# How does a minibinder fit a GYD domain-containing protein?

A lone tryptophan sits on a helix of our target, a GYD domain-containing protein. Around it lie hydrophobic side chains, glutamates and a neighbouring strand that carries an arginine. Our 85-residue minibinder faces this surface with its second and third helices.

Target sequence: MRTLLQVELDTEASNKLISNGELQQTMGELMGTLKPEAAYFYAMNGHRAMTLVVDLPDESSIVTACEPFWLTLQARVTAVPCMNADDLTSGLGRLPRA

Starting binder: NNLMKPEDLNGMSSEEAEEAVADAFSQAIRQAREKGREKYVKLFEVMSESRVIFIQQAREAGRSDEFINGLLRGFLRVARKIANQ

Modelled complex:
Amino acid sequence: MRTLLQVELDTEASNKLISNGELQQTMGELMGTLKPEAAYFYAMNGHRAMTLVVDLPDESSIVTACEPFWLTLQARVTAVPCMNADDLTSGLGRLPRA
Amino acid sequence: NNLMKPEDLNGMSSEEAEEAVADAFSQAIRQAREKGREKYVKLFEVMSESRVIFIQQAREAGRSDEFINGLLRGFLRVARKIANQ
């Protein structure tokens, strides 16, 4: 199931990782575990933020994917099912023809 | 810890399960606050906010009770893991 994760990092937690030199390693471990097909990093609402697109096997895996963001980054995480262009084309091809 | 287990949702409607999990998060927050563990209070509050949003979105998308209860089991699993720390 293709899932879009939107993550806003806690400012204090992320500053701590930057100041102790651990942010790059932490992000590398998260990317290696999640293996997102897309990842974008930016600032949002005054927070360090990211958007990831990941393929997850089931609904409980959505919540499990949030766990490291909650525990290590104290992040606000939202997750929604999503489609890429191929998914959308496949979905439209299954609609009845008029 | 004494938090609700994911298996305790078995046989519930999604409405019953949502209410039970809301109570479990309230319990986790109260217990963390009583022990002065403000990091965990903040963490459980953020997770509870996410839970409400995830379930609302699932209902708006017409997802089944099984799908919604699967999400709720995931939240309980993580909450119990955190409570054991």

Every structure and outcome here is a computational prediction, and none comes from an experiment. We compare each variant with the reference, meaning the best design so far, beginning with the starting binder.

## 1. L71R

Should we consider L71R a downgrade from the reference? Yes, a predicted downgrade. The binder's Leu71, on helix 3, rests against target Glu59. Arginine might seem a natural partner for that acid, but the variant has no reliably modelled pose. Perhaps the long, charged side chain is hard to accommodate here. We keep leucine.

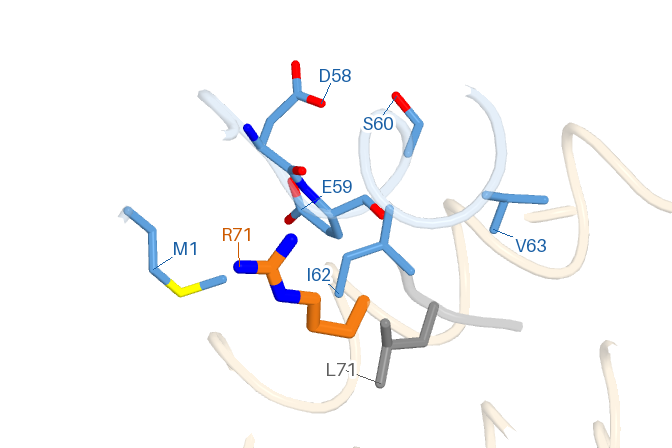
L71R is shown near target Glu59, Ile62 and Val63, with the old side chain gray, the new one orange and target residues blue. Throughout, dashed lines are the polar contacts of just the one model drawn; the description keeps to bonds found in a majority of the models.

## 2. V78M

Where does V78M stand relative to the reference? Behind it in predicted binding. Val78, on binder helix 3, lies against target Glu67 and Trp70, and with methionine the binder's placement becomes uncertain. Both side chains are hydrophobic, so the likely issue is shape: compact valine may fit where a longer chain cannot. Valine stays.

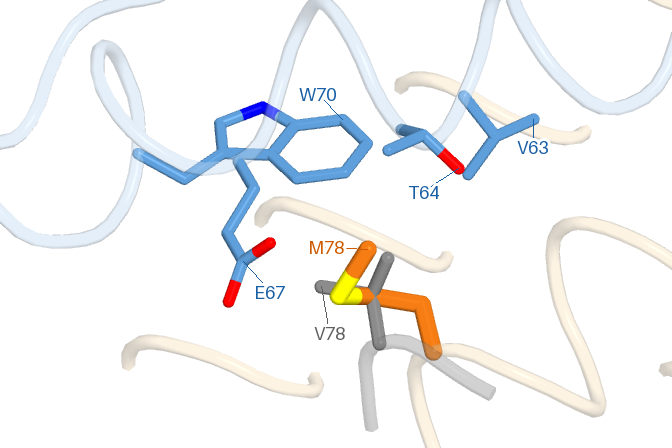
V78M is shown with target Val63, Thr64, Glu67 and Trp70.

## 3. I53E

Is I53E favourable or unfavourable for binding? Favourable, by prediction. Ile53, on binder helix 2, has no consistent partner, whereas glutamate forms a salt bridge with target Arg76, taking over from binder Glu49. An acid plausibly suits this positively charged neighbour better than a hydrocarbon does.

Elsewhere, binder Phe54 and Val78 gain contact with target Val63, and binder Arg77 hydrogen-bonds to target Ser60. This variant becomes the reference.

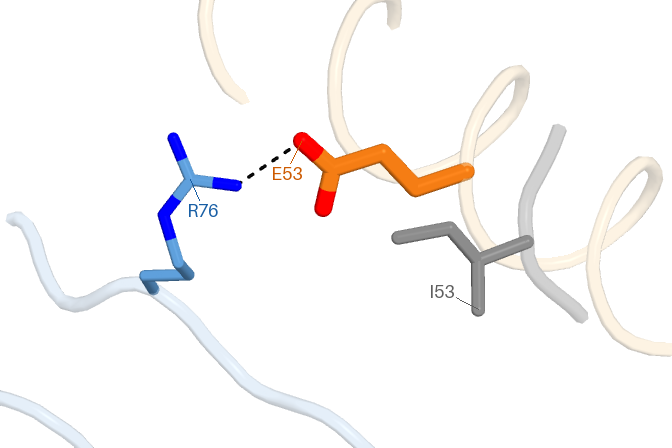
I53E is shown beside target Arg76.

## 4. G74A

What is the verdict on G74A: tighter, looser or the same? Looser, as modelled. Gly74, on binder helix 3, only grazes target Ser60 and Val63, and alanine's methyl group settles against both. However, binder Phe54 loses target Val63, binder Leu71 loses target Ile62, and binder Arg77 gives up its hydrogen bond to target Ser60. In this setting, the extra bulk seems to cost more than it adds, so the reference stands.

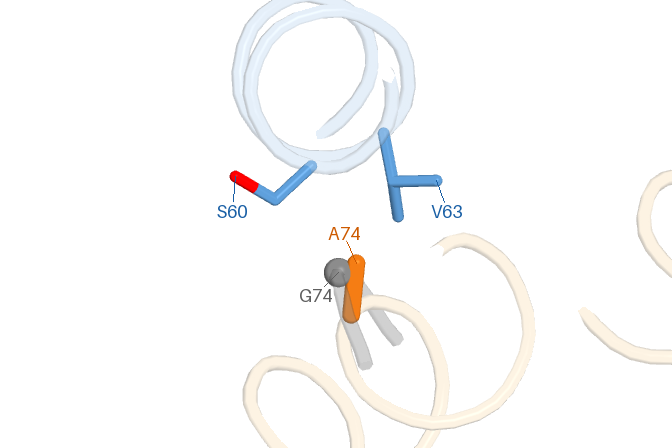
G74A is shown with target Ser60 and Val63.

## 5. M47Y, G74I and F75V

If we introduce M47Y, G74I and F75V together, should the binder improve? No, expect a steep decline. In the reference, Met47 on helix 2 and Phe75 on helix 3 both lean on target Trp70. Phe75 also meets target Val63, close to binder Gly74.

The variant has no dependable pose. Enlarging two residues while shrinking a third may spoil this hydrophobic fit, though we cannot single out a culprit. None is kept.

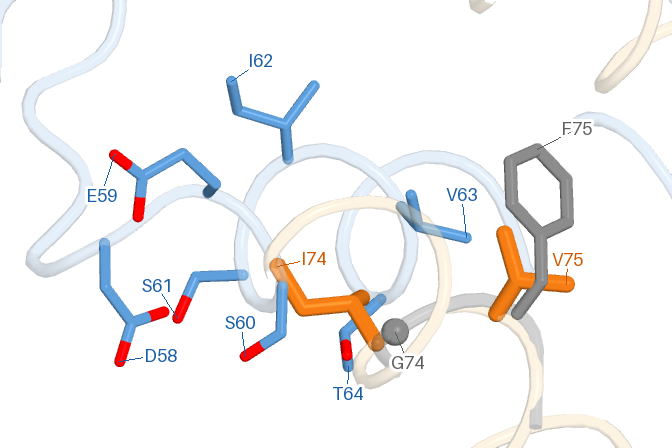
G74I and F75V are shown near target Ser60 and Val63, with the variant laid onto the reference pose.

## 6. K39G, F75L and R77T

Are K39G, F75L and R77T together harmful or helpful to the complex? Very harmful, the prediction says. Binder Lys39, on helix 2, has no regular partner in the reference, but Phe75 covers target Val63 and Trp70, and Arg77 bonds to target Ser60.

The variant cannot be placed with confidence. Losing the aromatic ring could matter, as could putting flexible glycine into a helix, but these effects are entangled. We discard the set.

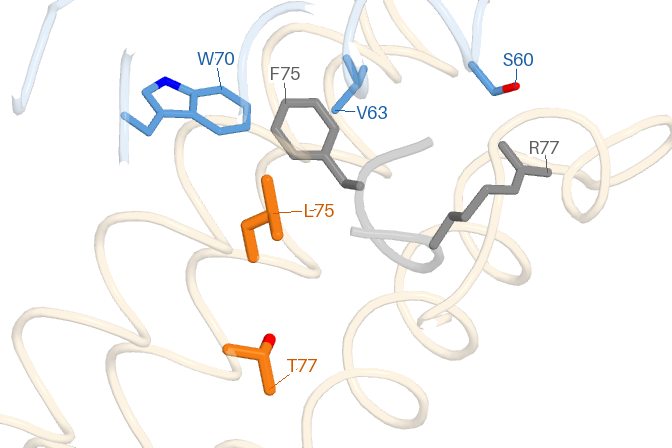
F75L and R77T are overlaid on the reference pose beside target Ser60, Val63 and Trp70.

## 7. E53W

Does E53W count as a downgrade? Yes, it is computed to be one. Binder Glu53 pairs with target Arg76, and replacing it with tryptophan leaves no trustworthy pose. Although aromatic rings can stack against arginine, this spot appears to prefer a smaller, acidic residue. Glutamate remains.

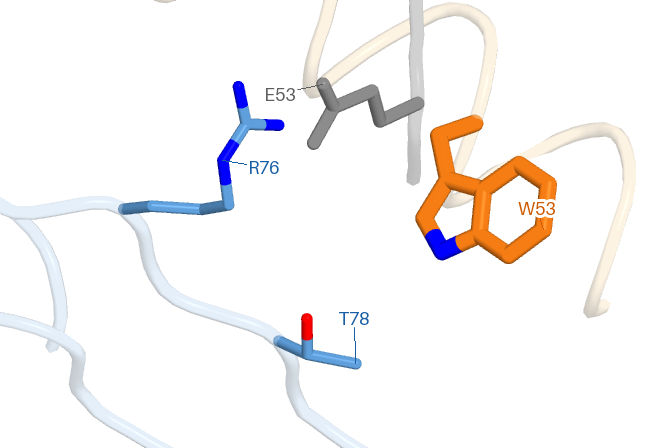
E53W is shown with target Arg76 and Thr78.

## 8. L43A, V46R and G70A

Where do L43A, V46R and G70A put us relative to the reference? Far ahead in predicted binding. On binder helix 2, Val46 only brushes target Trp70 and Ala75. Arginine reaches further, forming a salt bridge with target Asp10, hydrogen-bonding to the backbone of Gln74 and lying along Gln74 and Ala75. Shortening binder Leu43 gives up target Trp70 but retains target Leu71. On helix 3, position 70 skims target Glu59 and Ser60 both before and after.

Binder Lys39 and Tyr40 now also meet target Leu71, and binder Lys42 meets target Gln74. In exchange, binder Phe54, Leu71 and Arg77 lose their respective interactions with target Cys66, Ile62 and Ser60. Helix 2 may be better seated overall, but no single change can claim the gain. All three enter the reference.

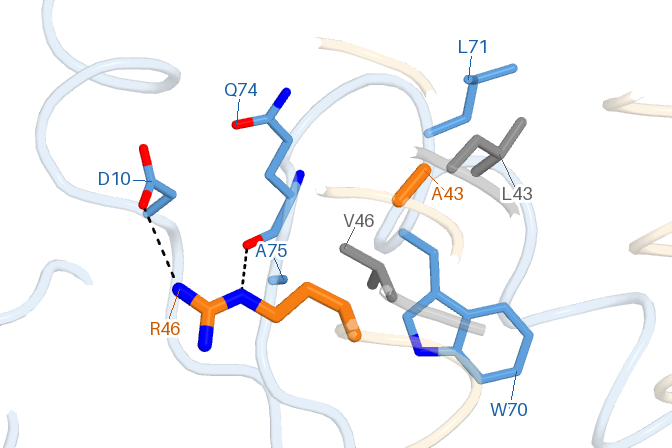
V46R and L43A are shown with target Asp10, Trp70, Leu71, Gln74 and Ala75.

## 9. R77K

Would you call R77K favourable or unfavourable? Neither; it looks neutral in the prediction. Arg77, on binder helix 3, now has only glancing contact with target Ser60, and lysine is similarly marginal against target Thr64. Binder Val78 also picks up Thr64. Exchanging positive residues at the rim apparently matters little, and we retain arginine.

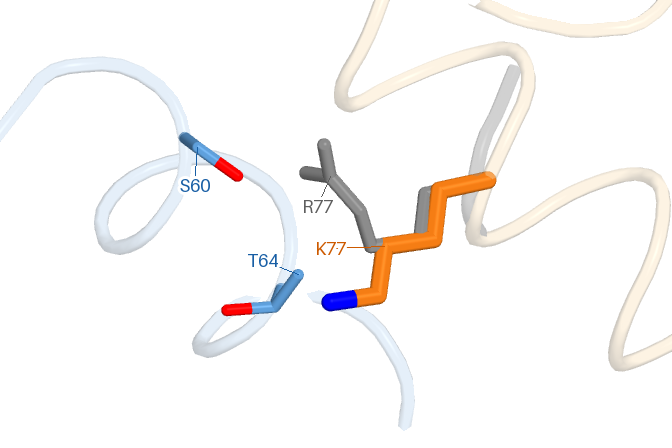
R77K is shown with target Ser60 and Thr64.

## 10. R63M

Does R63M make binding tighter, looser or the same? Looser, by computation. Arg63, in a binder loop, just reaches target Pro81, while methionine finds no lasting contact. Further away, binder Arg46 loses target Ala75, and binder Val78 trades target Trp70 for Thr64. The local contact hardly explains the decline, although the loop may influence how the helices sit. Arginine stays.

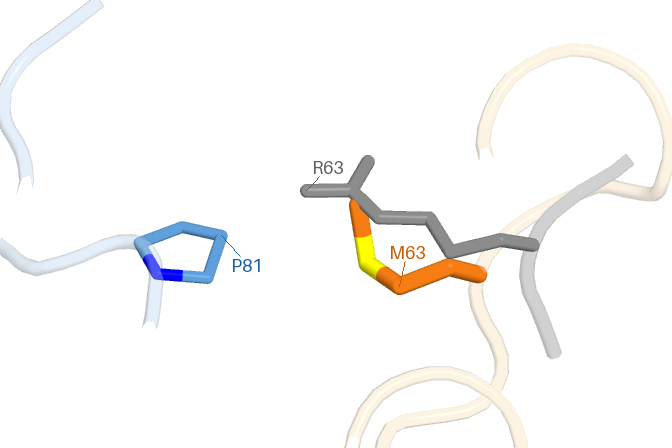
R63M is shown near target Pro81.

## 11. G74A

If we introduce G74A into the present reference, should we expect improvement? Yes, improvement is expected. Alanine again turns the binder's faint contact with target Ser60 and Val63 into close packing, but this time nothing is lost elsewhere.

Why does it differ from variant 4? The binder now carries L43A, V46R and G70A, which may position it to accept the methyl group. A change's value depends on its surroundings. Ala74 joins the reference.

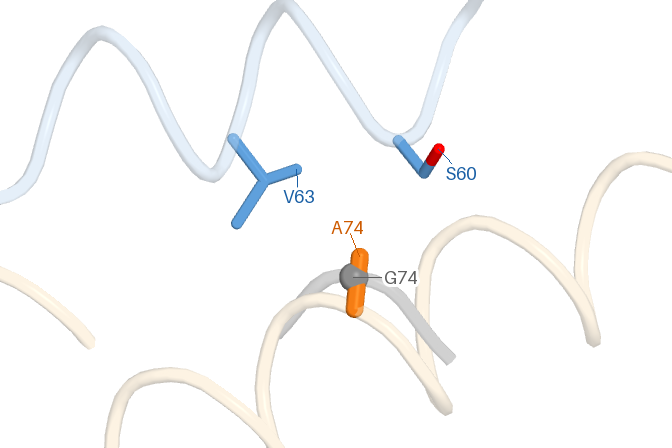
G74A is shown against target Ser60 and Val63.

## 12. E53D, A70G and L71A

Do E53D, A70G and L71A together harm or help the complex? Neither; they are modelled as roughly neutral. Binder Glu53 pairs with target Arg76 and rests on Thr78, whereas the shorter aspartate loses the bridge and scarcely reaches Thr78. Binder Gly70 comes just within reach of target Glu59, which Ala71 still contacts as leucine does.

Binder Arg46 loses its bridge to target Asp10, and binder Phe54 leaves target Ile62 and Val63. New contacts from binder Gln57 to target Val80 and from binder Phe67 to target Met1 may compensate. The reference is unchanged.

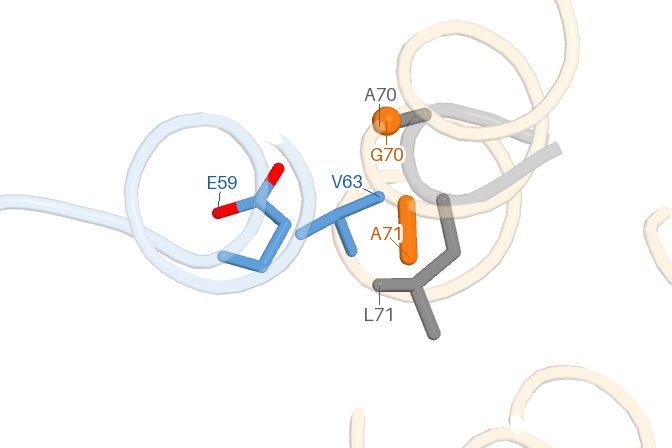
L71A and A70G are shown with target Glu59 and Val63.

## 13. L71Q

Is L71Q a step down from the reference? No, essentially a lateral move in predicted binding. Glutamine preserves the binder's contact with target Glu59, hydrogen-bonds to its backbone and reaches target Val63. The backbone of binder Ala70 also bonds to target Ser60.

Meanwhile, binder Val78 exchanges target Val63 for Thr64, and binder Phe54 and Ile82 lose target Ile62 and Glu67, respectively. Polar gains seem to balance packing losses, and we keep leucine.

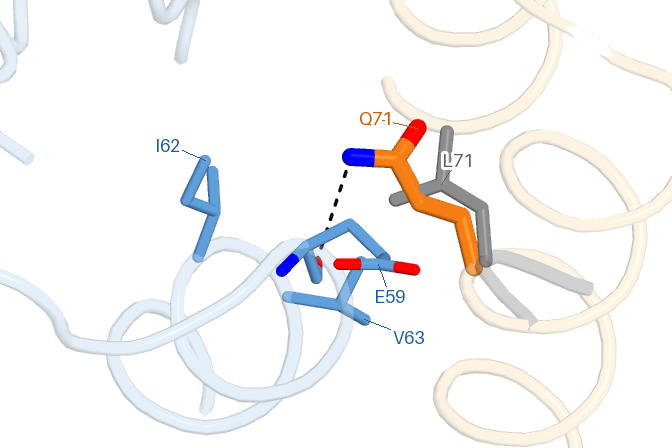
L71Q is shown with target Glu59, Ile62 and Val63.

## 14. A70K

How does A70K compare with the reference? Level with it, as computed. Ala70, on binder helix 3, has no persistent target contact here, while lysine makes a salt bridge with target Asp58. Why no benefit? Exposed charges already interact well with water, so pairing them may yield little. Alanine stays.

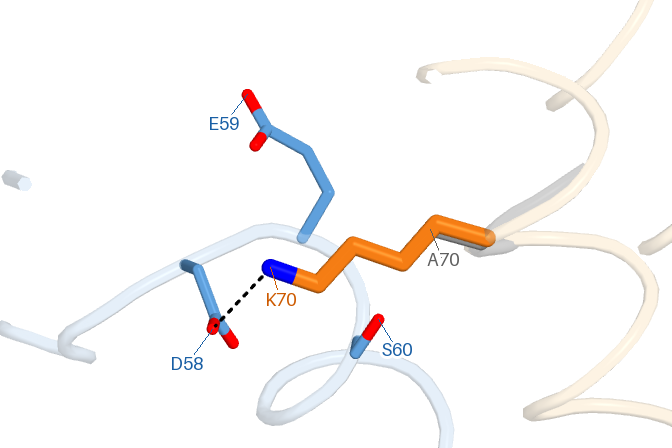
A70K is shown with target Asp58, Glu59 and Ser60.

## 15. R46Q

Is R46Q favourable or unfavourable for binding? Neither; the predicted effect looks neutral. Glutamine gives up binder Arg46's interactions with target Asp10 and Gln74, and lies against target Ala75 and Arg76. Binder Lys42 gains a salt bridge to target Glu12, while binder Ala43 loses target Leu71. We keep arginine, but its charge seems dispensable, which cautions against crediting variant 8 to its salt bridge.

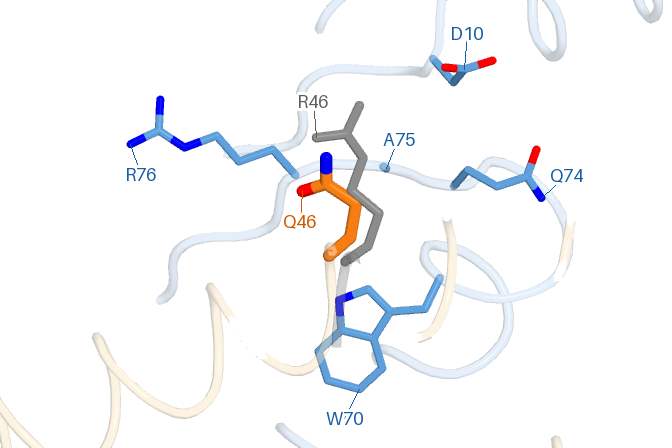
R46Q is shown with target Asp10, Gln74, Ala75 and Arg76.

## 16. Q57W

Tighter, looser or the same with Q57W? Looser, according to the prediction. Gln57, on binder helix 2, lightly touches target Ala79 and Val80. Tryptophan instead rests on target Pro81, and binder Arg46 gains target Trp70, but binder Phe54 parts from target Val63. Bulk at the edge may disturb more useful packing at the centre. Glutamine remains.

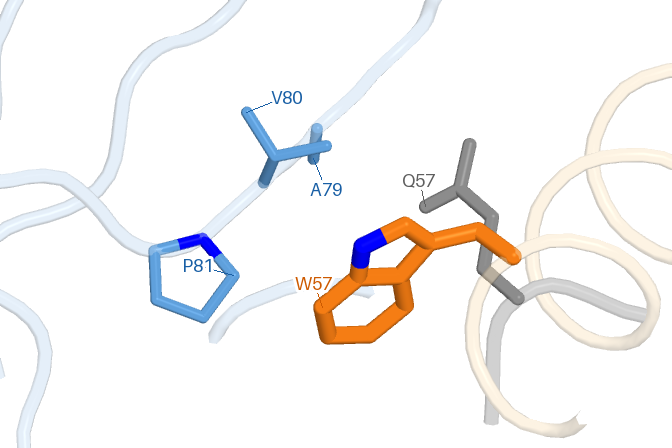
Q57W is shown with target Ala79, Val80 and Pro81.

## 17. K39E, F67Y and I82V

Should we expect a better binder from K39E, F67Y and I82V? No, expect a large decline. In the reference, Lys39 lies against target Leu71 and bonds through its own backbone to target Gln74. On helix 3, Phe67 meets target Glu59, and Ile82 meets target Glu67 and Leu71.

The variant gives no convincing pose. The reversed charge, added hydroxyl and shortened side chain could each contribute, and we adopt none.

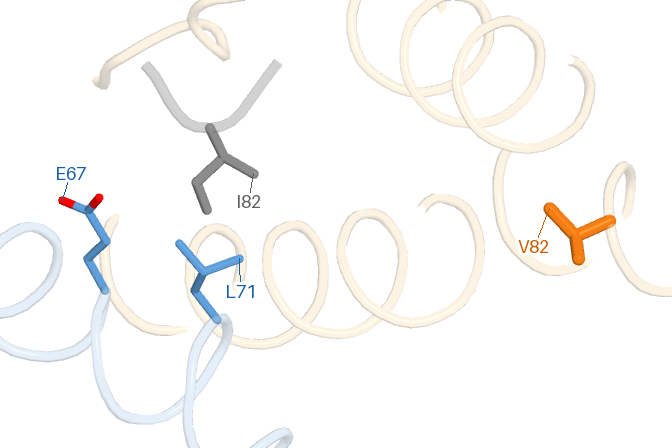
I82V is shown near target Glu67 and Leu71, with the variant laid onto the reference pose.

## What does this target want from a binder?

The best design is variant 11, which carries L43A, V46R, I53E, G70A and G74A and is predicted to bind far better than the start, in a confidently modelled pose.

Final binder: NNLMKPEDLNGMSSEEAEEAVADAFSQAIRQAREKGREKYVKAFERMSESRVEFIQQAREAGRSDEFINALLRAFLRVARKIANQ

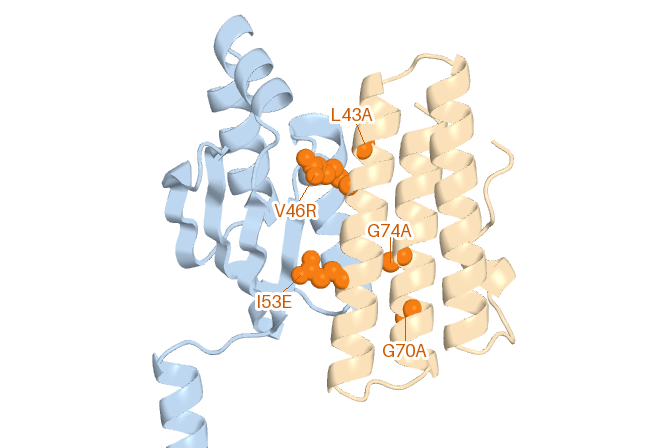
The whole final complex shows the target in pale blue, the binder in pale orange and side chains that differ from the start as orange spheres.

The predictions favour a hydrophobic centre, with binder Met47, Phe54, Phe75 and Val78 covering the patch around target Trp70 and Val63. Compact valine is preferred to methionine at binder position 78, and alanine helps at 74 only in the design carrying Ala43, Arg46 and Ala70. Binder Lys39, Tyr40, Ala43 and Ile82 extend the packing around target Leu71.

Around that centre, they favour an acid at binder position 53, facing target Arg76, and a long polar residue, arginine or glutamine, at 46. Binder Ser50 hydrogen-bonds to target Trp70 and the Val77 backbone, while binder Lys42 and Lys81 pair with target Asp10 and Glu67, respectively, though no variant tests these binder positions.

The predictions argue against arginine at binder position 71, tryptophan at 53 or 57, and methionine at 63. Both combinations that replace Phe75 fare badly, as do both that replace Lys39, without isolating either residue. Extra polar contacts from binder positions 70 and 71 bring no clear computed gain, so weigh each new contact against what happens to the packing around it.